Nanobody variants against a EutQ family protein

A leucine sits at the very end of this target's chain, offering a binder both a greasy side chain and backbone atoms for hydrogen bonding. The target is an ethanolamine utilization EutQ family protein from Pseudomonadota, and the binder is a nanobody. Every structure here is predicted, and every statement about binding is inferred from those structures without measurement.

Target sequence: MSSKPFQYKKQAIKDSQPSMNVAGVPAWLGDTFISADADKRICAGFFRLEKGNALNYSYDYEEMKIVVEGTFIISDDTGQKVTATVGDVLYFPSGSNIKFETPDHAIGFFCGQRVPL

Starting nanobody: EVQLVESGGGLVQPGGSLTLSCAASGSISGLIVMAWYRQAPGKKRELVAGIYRNGRLFYMDSVKGRFTISRDNAKNSVYLQMNSLRAEDTAVYYCAAYTKKVGGGGDGYWGQGTLVTVSS

Backbone model:
């Protein structure tokens, strides 16, 4: 088999993402790329949160996130809380329970080991 | 409990077409994604295309423009129209369904597969 070409999506941060459909929470999330391998599954894309009610999210998969715009306020049920800004990287292990907030808006790029959204 | 039954596989010449069907039954109200995977001989099982509950579609680059996924809500069925078939499309095609967006490969429901052979 020949090698596989890489894929590219110019300015993907500007794409509209679907609502997460969490009542009262202004959150949008969508996958930009989805890997094909059923066992070595990764999905990557953008998460947007706007000022308003917090998003509470429980991970049963592994995910990394980098802040690419704005500010997240991120806390978990172990008592940790951080203010994360552009360039900050977060790791959300399977089993974690995370609260996402923002004072204005925030965008993160994520890569998670999960089924497509 | 969800059950998935695939059908429509067969032998077809290069350039030909086939339509695969996946009928879902059981506790299907919680499904958020239905997808087609395929596994060629000696290869890993790979994602082909899928459809979200809200109707959004996704396709892997290898099949874009040749395959079309669609849904019939009245029959709880998802279809994969495969056109312009190539030898490299030869595989067992599996229907998968998920109730969660979350990550374990074993969290999905899987059909038994339907064989597609593209050969002269």
């Amino acid at each position: 088999m020949s090698s596989k070409p890489f894929q590219y999506k110019k300015q993907a941060i500007k794409d509209s993402q679907p609502s997460m459909n969490v009542a009262g929470v202004p959150a949008w999330l969508g996958d930009t790329f989805i890997s094909a391998d059923a066992d070595k599954r990764i999905c990557a894309g953008f998460f947007r949160l706007e000022k308003g009610n917090a998003l509470n999210y429980s991970y049963d998969y592994e995910e990394m996130k980098i802040v690419v715009e704005g500010t997240f306020i991120i806390s978990d049920d172990t008592g940790q809380k951080v203010t994360a800004t552009v360039g900050d990287v977060l790791y959300f292990p399977s089993g974690s329970n995370i609260k996402f907030e923002t004072p204005d808006h925030a965008i993160g790029f994520f890569c998670g080991q999960r089924v497509p959204l | 409990e969800v059950q998935l039954v695939e059908s429509g596989g067969g032998l077809v010449q290069p350039g030909g077409s086939l339509t695969l069907s996946c009928a879902a039954s059981g506790s299907i109200s919680g499904l958020i994604v239905m997808a087609w995977y395929r596994q060629a001989p000696g290869k890993k099982r790979e994602l082909v295309a899928g459809i979200y509950r809200n109707g959004r579609l996704f396709y892997m680059d290898s099949v874009k423009g040749r395959f079309t996924i669609s849904r019939d809500n009245a029959k709880n069925s998802v279809y994969l129209q495969m056109n312009s078939l190539r030898a490299e499309d030869t595989a067992v095609y599996y229907c998968a369904a998920y109730t969660k967006k979350v990550g374990g490969g074993g969290d999905g429901y899987w059909g038994q597969g339907t064989l597609v052979t593209v050969s002269s």

Numbering is sequential along each chain, with no antibody scheme. At the start, the nanobody's framework lies against target Ile34 and the loop around Ala36 and Ala38. Two of its three variable loops, CDR2 and CDR3, reach the target's tail of Val115, Pro116 and Leu117. Each design is compared with the working design, meaning the best so far.

The first design changes isoleucine 32 to asparagine in CDR1 and glycine 108 to glutamate in CDR3, and is a far better predicted binder. Neither old residue holds a steady contact. Glu108 forms a salt bridge with target Arg41 and rests against Val115, while Asn32 only grazes the tail. The new charge pair is a plausible cause, though the mutations arrive together. Both enter the working design.

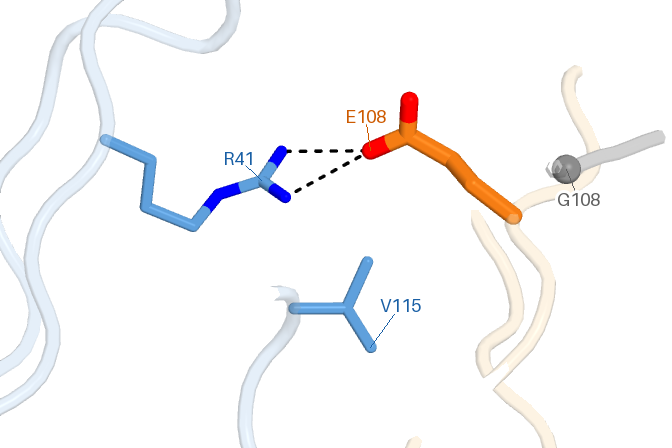
Glycine 108 to glutamate, with the old residue in gray, the new one in orange, and target Arg41 and Val115 in blue. Here and below, any dashes link polar atoms that lie close in one sampled model; the discussion ignores those that don't recur across predictions.

Changing glutamate 108 to valine lowers predicted affinity. Valine cannot pair with target Arg41 and only brushes Val115, which suggests that glutamate's charge and reach both contribute. Glu108 stays.

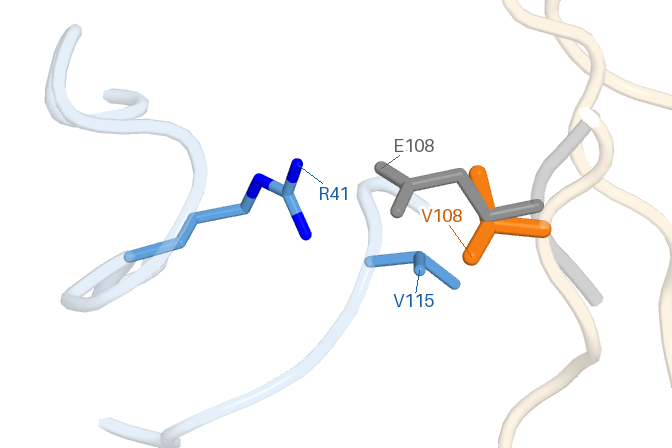
Glutamate 108 to valine, beside target Arg41 and Val115.

With arginine 56 to tyrosine and phenylalanine 58 to tryptophan, both in CDR2, the nanobody is expected to be a much weaker binder. Arg56 hydrogen bonds to the backbone of target Asp31 in the working design, and Phe58 lies against Ile34. The variant cannot be placed reliably on the target, so there are no new contacts to interpret.

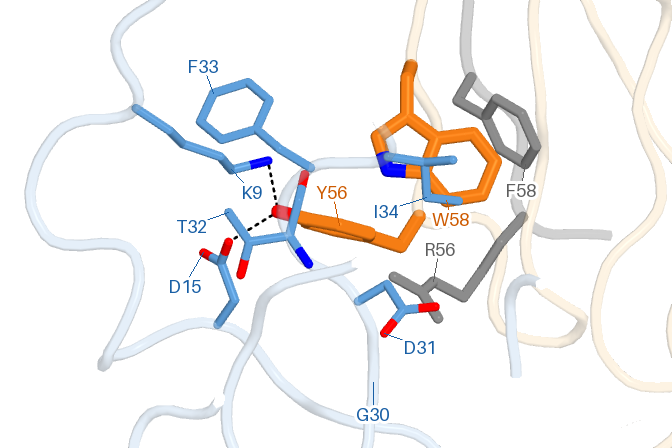
Arginine 56 to tyrosine and phenylalanine 58 to tryptophan, with target residues including Asp31 and Ile34.

On its own, phenylalanine 58 to lysine is computed to be strongly unfavorable. The lysine hydrogen bonds to the backbone of target Asp31 and Thr32, but gives up the contact with Ile34. Those polar bonds apparently cannot make up for uncovering a hydrophobic side chain.

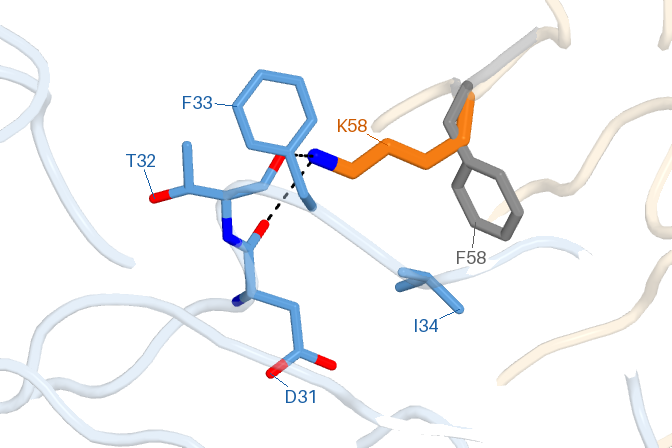
Phenylalanine 58 to lysine, alongside target Asp31 through Ile34.

In CDR3, glycine 103 to glutamate plus glycine 104 to aspartate makes the modelled interaction weaker. The backbone of Gly104 ordinarily hydrogen bonds to target Tyr57 and Ser58, whereas Asp104 merely skims target Asp60, and Glu103 finds no steady partner. The binder's Lys101 also loses its salt bridge with Asp60. Added negative charge may sit badly near that acidic residue, or the loop may need glycine's flexibility.

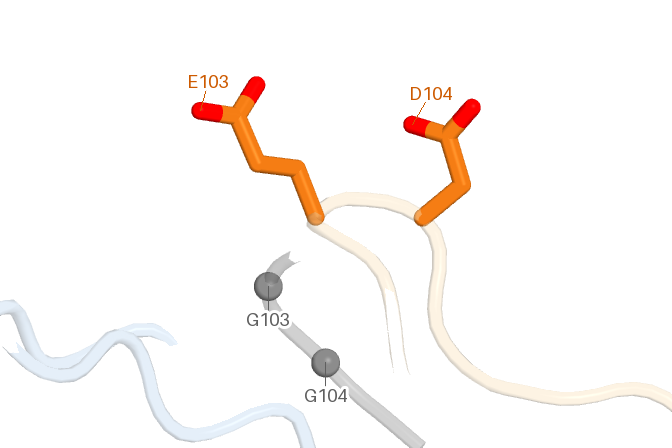
Glycine 103 to glutamate and glycine 104 to aspartate, with the old binder laid onto the new pose.

Combining glycine 105 to histidine with glutamate 108 to aspartate gives a poorer predicted binder. His105 keeps a backbone hydrogen bond to target Asp60 and adds contact with Arg114. The shorter Asp108 still pairs with target Arg41 but no longer rests on Val115, and the binder's Tyr37 loses its hydrogen bond to Arg41. Either mutation could be responsible.

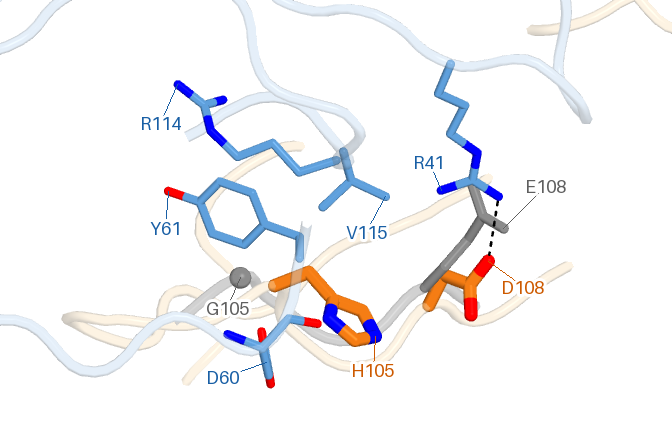
Glycine 105 to histidine and glutamate 108 to aspartate, near target Arg41, Asp60, Arg114 and Val115.

Back in CDR2, asparagine 54 to aspartate raises predicted affinity. Both residues make only glancing contact with target Pro18, and the binder's Arg56 loses its bond to target Asp31, so the contacts do not explain the gain. Asp54 joins the working design.

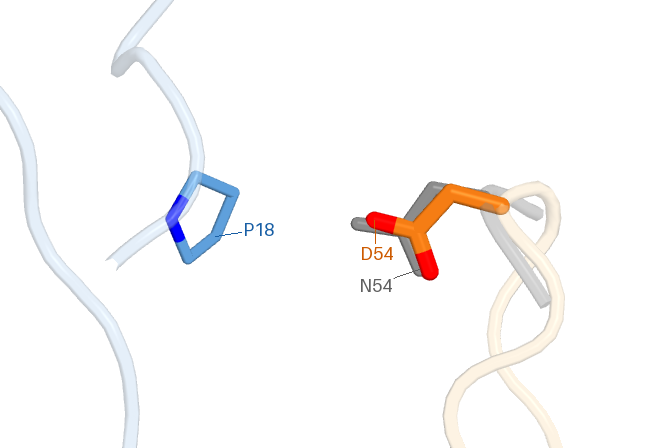
Asparagine 54 to aspartate, near target Pro18.

When the mutation is arginine 56 to leucine, the modelled interaction gets much weaker. Arg56 now leans on target Pro18, and with leucine there the prediction settles on no dependable arrangement. Its length or charge may matter more than that modest contact implies.

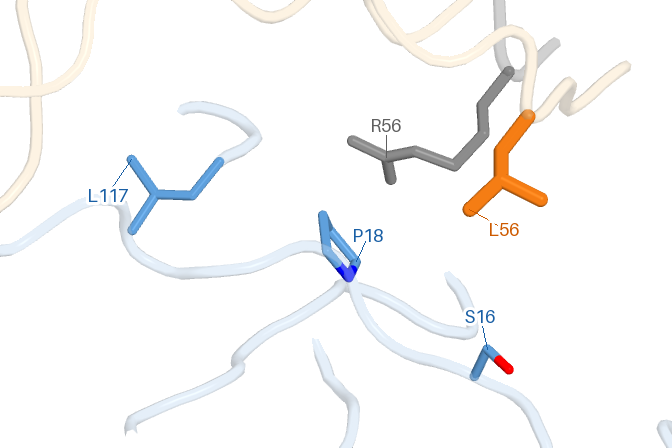
Arginine 56 to leucine, with target Ser16, Pro18 and Leu117.

Phenylalanine 58 to leucine, together with glycine 104 to alanine, leaves predicted affinity about the same. Leu58 still covers target Ile34, suggesting that a hydrophobic side chain can serve without a ring. Ala104 keeps the backbone bond to target Tyr57, while the bond to Ser58 passes to the binder's Gly103. Neither mutation is carried forward.

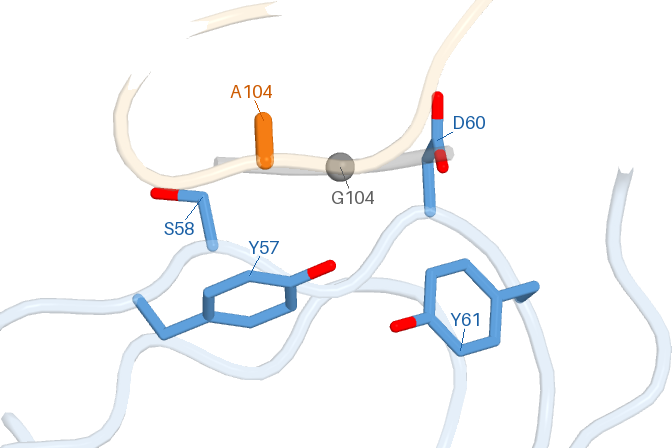
Glycine 104 to alanine, among target Tyr57, Ser58, Asp60 and Tyr61.

A design with tyrosine 52 to histidine in CDR2 and glycine 105 to tryptophan in CDR3 is a far poorer predicted binder. His52 preserves the hydrogen bond and packing with target Leu117, and Trp105 spreads across Arg41, Tyr61, Arg114 and Val115. However, the binder's Tyr37 and Tyr98 both lose hydrogen bonds to Arg41. The large ring may disturb that polar network, although the histidine could also carry a cost.

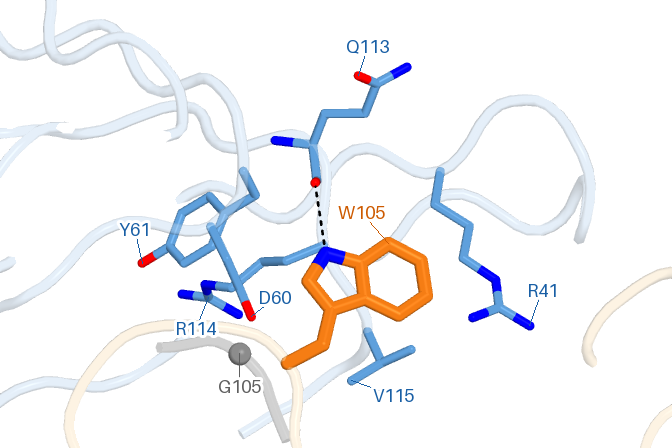
Glycine 105 to tryptophan, with target residues including Arg41, Tyr61, Arg114 and Val115.

Pairing asparagine 32 to tryptophan with arginine 56 to tyrosine is computed to be highly unfavorable. Before the change, Asn32 lightly touches the target's tail and Arg56 meets Pro18; afterward, the binder's placement is uncertain. Each replacement of Arg56 has ended this way, which points to that position without clearing Trp32.

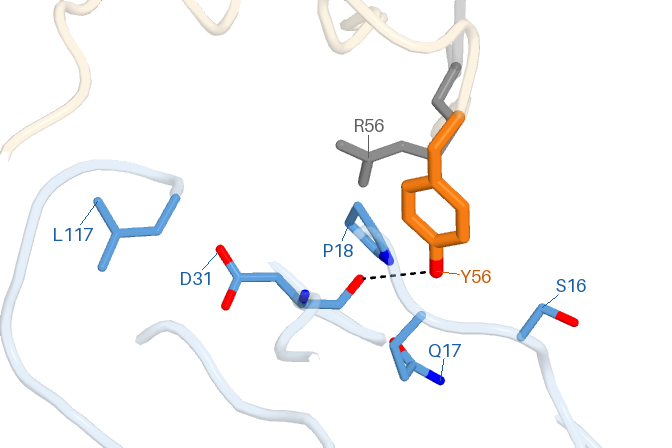
Arginine 56 to tyrosine, near target Ser16, Gln17, Pro18, Asp31 and Leu117.

Changing aspartate 54 to glutamate makes little difference to the modelled interaction. The longer side chain keeps the negative charge and the same faint contact with target Pro18, so this spot seems to accept either acid. The working design retains Asp54.

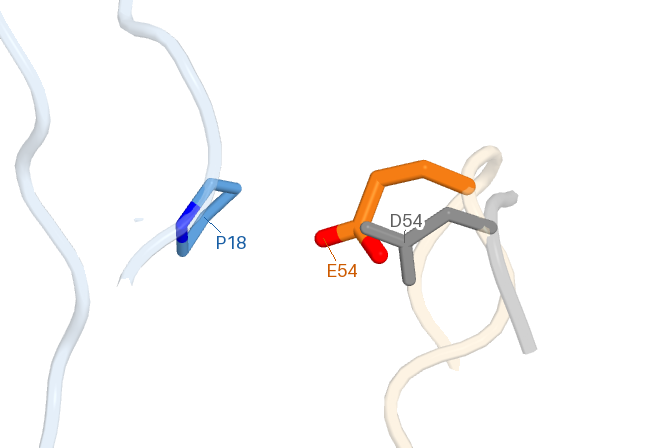
Aspartate 54 to glutamate, beside target Pro18.

With glycine 104 to methionine and glutamate 108 to isoleucine, the design is expected to be a weaker binder. CDR3 makes new backbone hydrogen bonds, including one from Met104 to target Asp60, and Ile108 nestles against target Ala38 and Arg41. But Arg41 loses its salt bridge and its bonds to the binder's Tyr37 and Tyr98. Nonpolar contact looks like a poor substitute around this charged group.

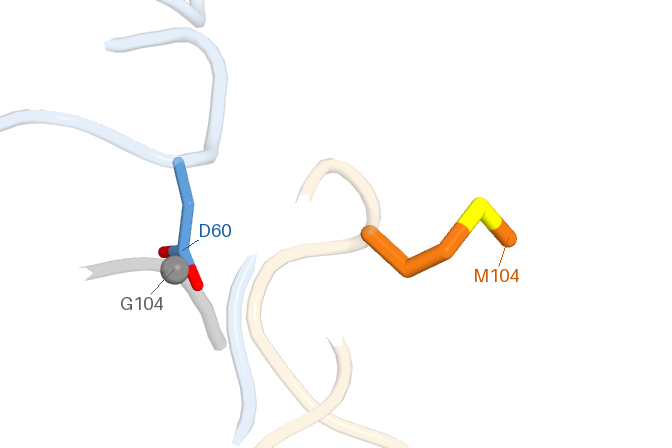
Glycine 104 to methionine near target Asp60, with the old binder laid onto the new pose.

Glycine 103 to glutamine and glycine 106 to tryptophan together make the modelled interaction stronger. Where Gly106 hardly reaches target Val115, Trp106 lies against Tyr61, Arg114, Val115 and Leu117. Gln103 only brushes target Ser58 and Tyr59. Elsewhere, the binder's Asn32 and Val33 engage Leu117, and Tyr52 moves its hydrogen bond from that leucine to target Asp31. The tryptophan's broad packing probably outweighs losses such as the bond from binder Tyr37 to target Arg41, though its effect is not isolated. Both mutations are kept.

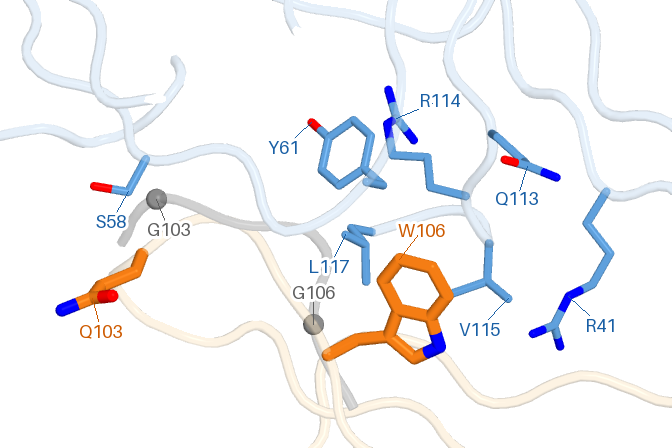
Glycine 103 to glutamine and glycine 106 to tryptophan, with target Ser58, Tyr61, Arg114, Val115 and Leu117.

Near the start of CDR3, tyrosine 98 to valine is computed to be roughly neutral. Valine holds on to target Val115 while letting go of Pro116, so the ring appears dispensable in this setting. Tyr98 remains in the working design.

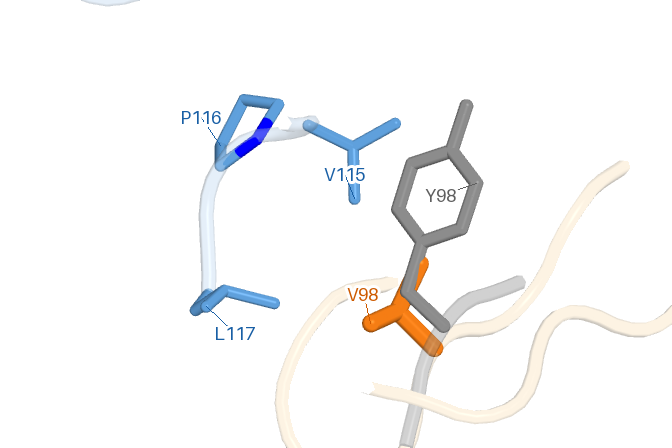
Tyrosine 98 to valine, against target Val115, Pro116 and Leu117.

Mutating valine 33 to phenylalanine in CDR1 yields a poorer predicted binder. The residue trades target Leu117 for Ile34 and Pro116. Meanwhile, the binder's Tyr52 loses its packing against Pro116 and Leu117, and Phe58 loses Pro116. The bigger side chain seems to displace neighbors that already cover this surface.

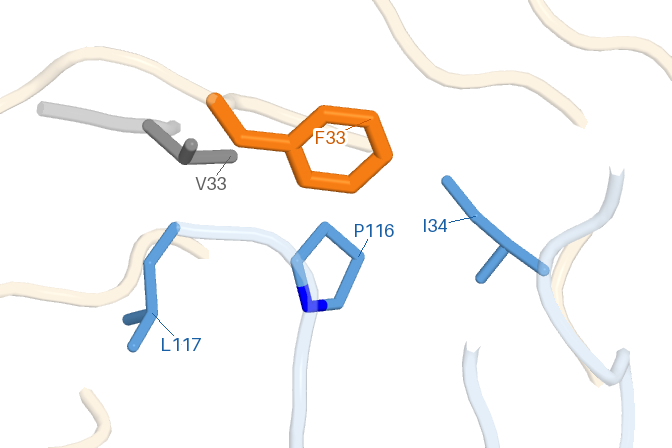
Valine 33 to phenylalanine, with target Ile34, Pro116 and Leu117.

For phenylalanine 58 to tyrosine combined with glycine 104 to tyrosine, predicted affinity is lower. Tyr58 retains contact with target Ile34 and Pro116, and Tyr104 settles against target Ser58, which the glycine only grazes. However, the binder's Tyr52 slips off Pro116 and its Lys100 off Leu117. A looser hold on the tail may explain the drop, but neither mutation can be singled out.

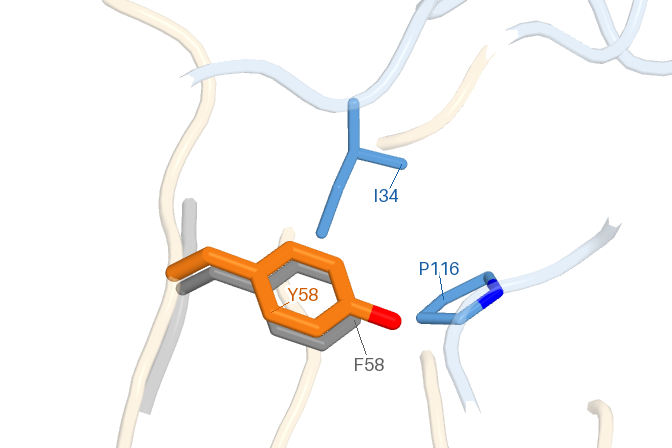
Phenylalanine 58 to tyrosine, beside target Ile34 and Pro116.

Changing glutamate 108 to proline is expected to give a far weaker binder. The salt bridge with target Arg41 is no longer possible, and no trustworthy model of the complex emerges. Proline also restricts the backbone, which may distort CDR3.

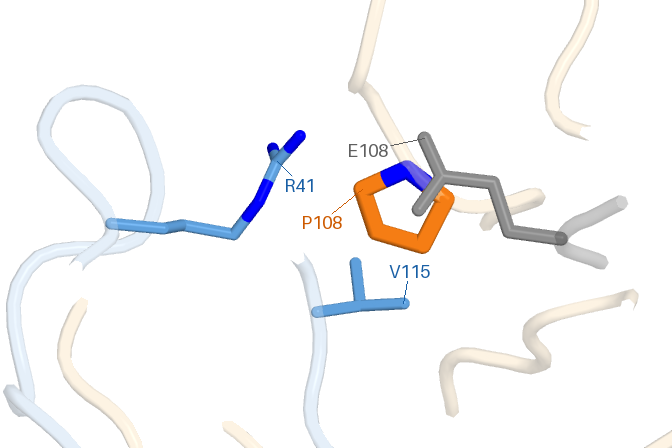
Glutamate 108 to proline, near target Arg41 and Val115.

The best design overall is therefore the one carrying Asn32, Asp54, Gln103, Trp106 and Glu108. It is a far better predicted binder than the start, and its interface is modelled with confidence.

Final nanobody: EVQLVESGGGLVQPGGSLTLSCAASGSISGLNVMAWYRQAPGKKRELVAGIYRDGRLFYMDSVKGRFTISRDNAKNSVYLQMNSLRAEDTAVYYCAAYTKKVQGGWDEYWGQGTLVTVSS

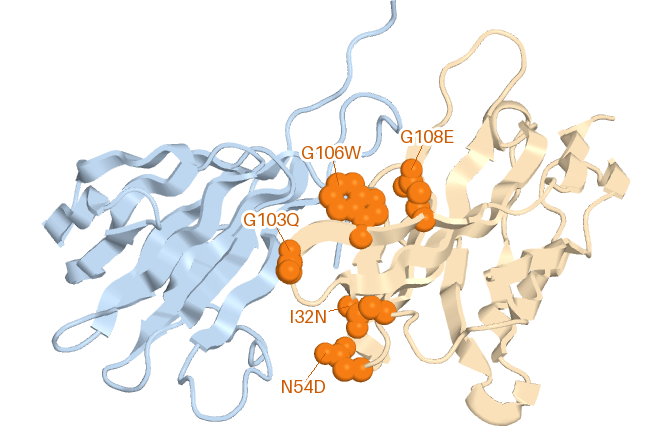
The whole final complex, with the target in pale blue, the binder in pale orange, and side chains that differ from the start as orange spheres.

The predictions favor a binder that gives target Arg41 an acidic partner and surrounds the tail with hydrophobic side chains. On the nanobody, that means glutamate at 108, tryptophan at 106 (seen only alongside Gln103), a compact valine at 33, and Tyr52 and Asn32 next to target Leu117. They also favor arginine at 56, either acid at 54, and phenylalanine or perhaps leucine at 58 to cover target Ile34. Position 98 accepts tyrosine or valine. The unvaried framework supplies backbone hydrogen bonds from Arg45 and Leu47 to target Ala38 and Ala36, plus a salt bridge from Lys44 to target Asp37.

The same predictions argue against replacing the binder's Arg56 or Glu108, putting lysine at 58, or crowding position 33. Designs with a ring at 105 or anything larger than alanine at 104 also fare worse, though each carries a second mutation. Across these models, added contact tends to be favorable only when Arg41 keeps its acidic partner and the target's tail stays well covered.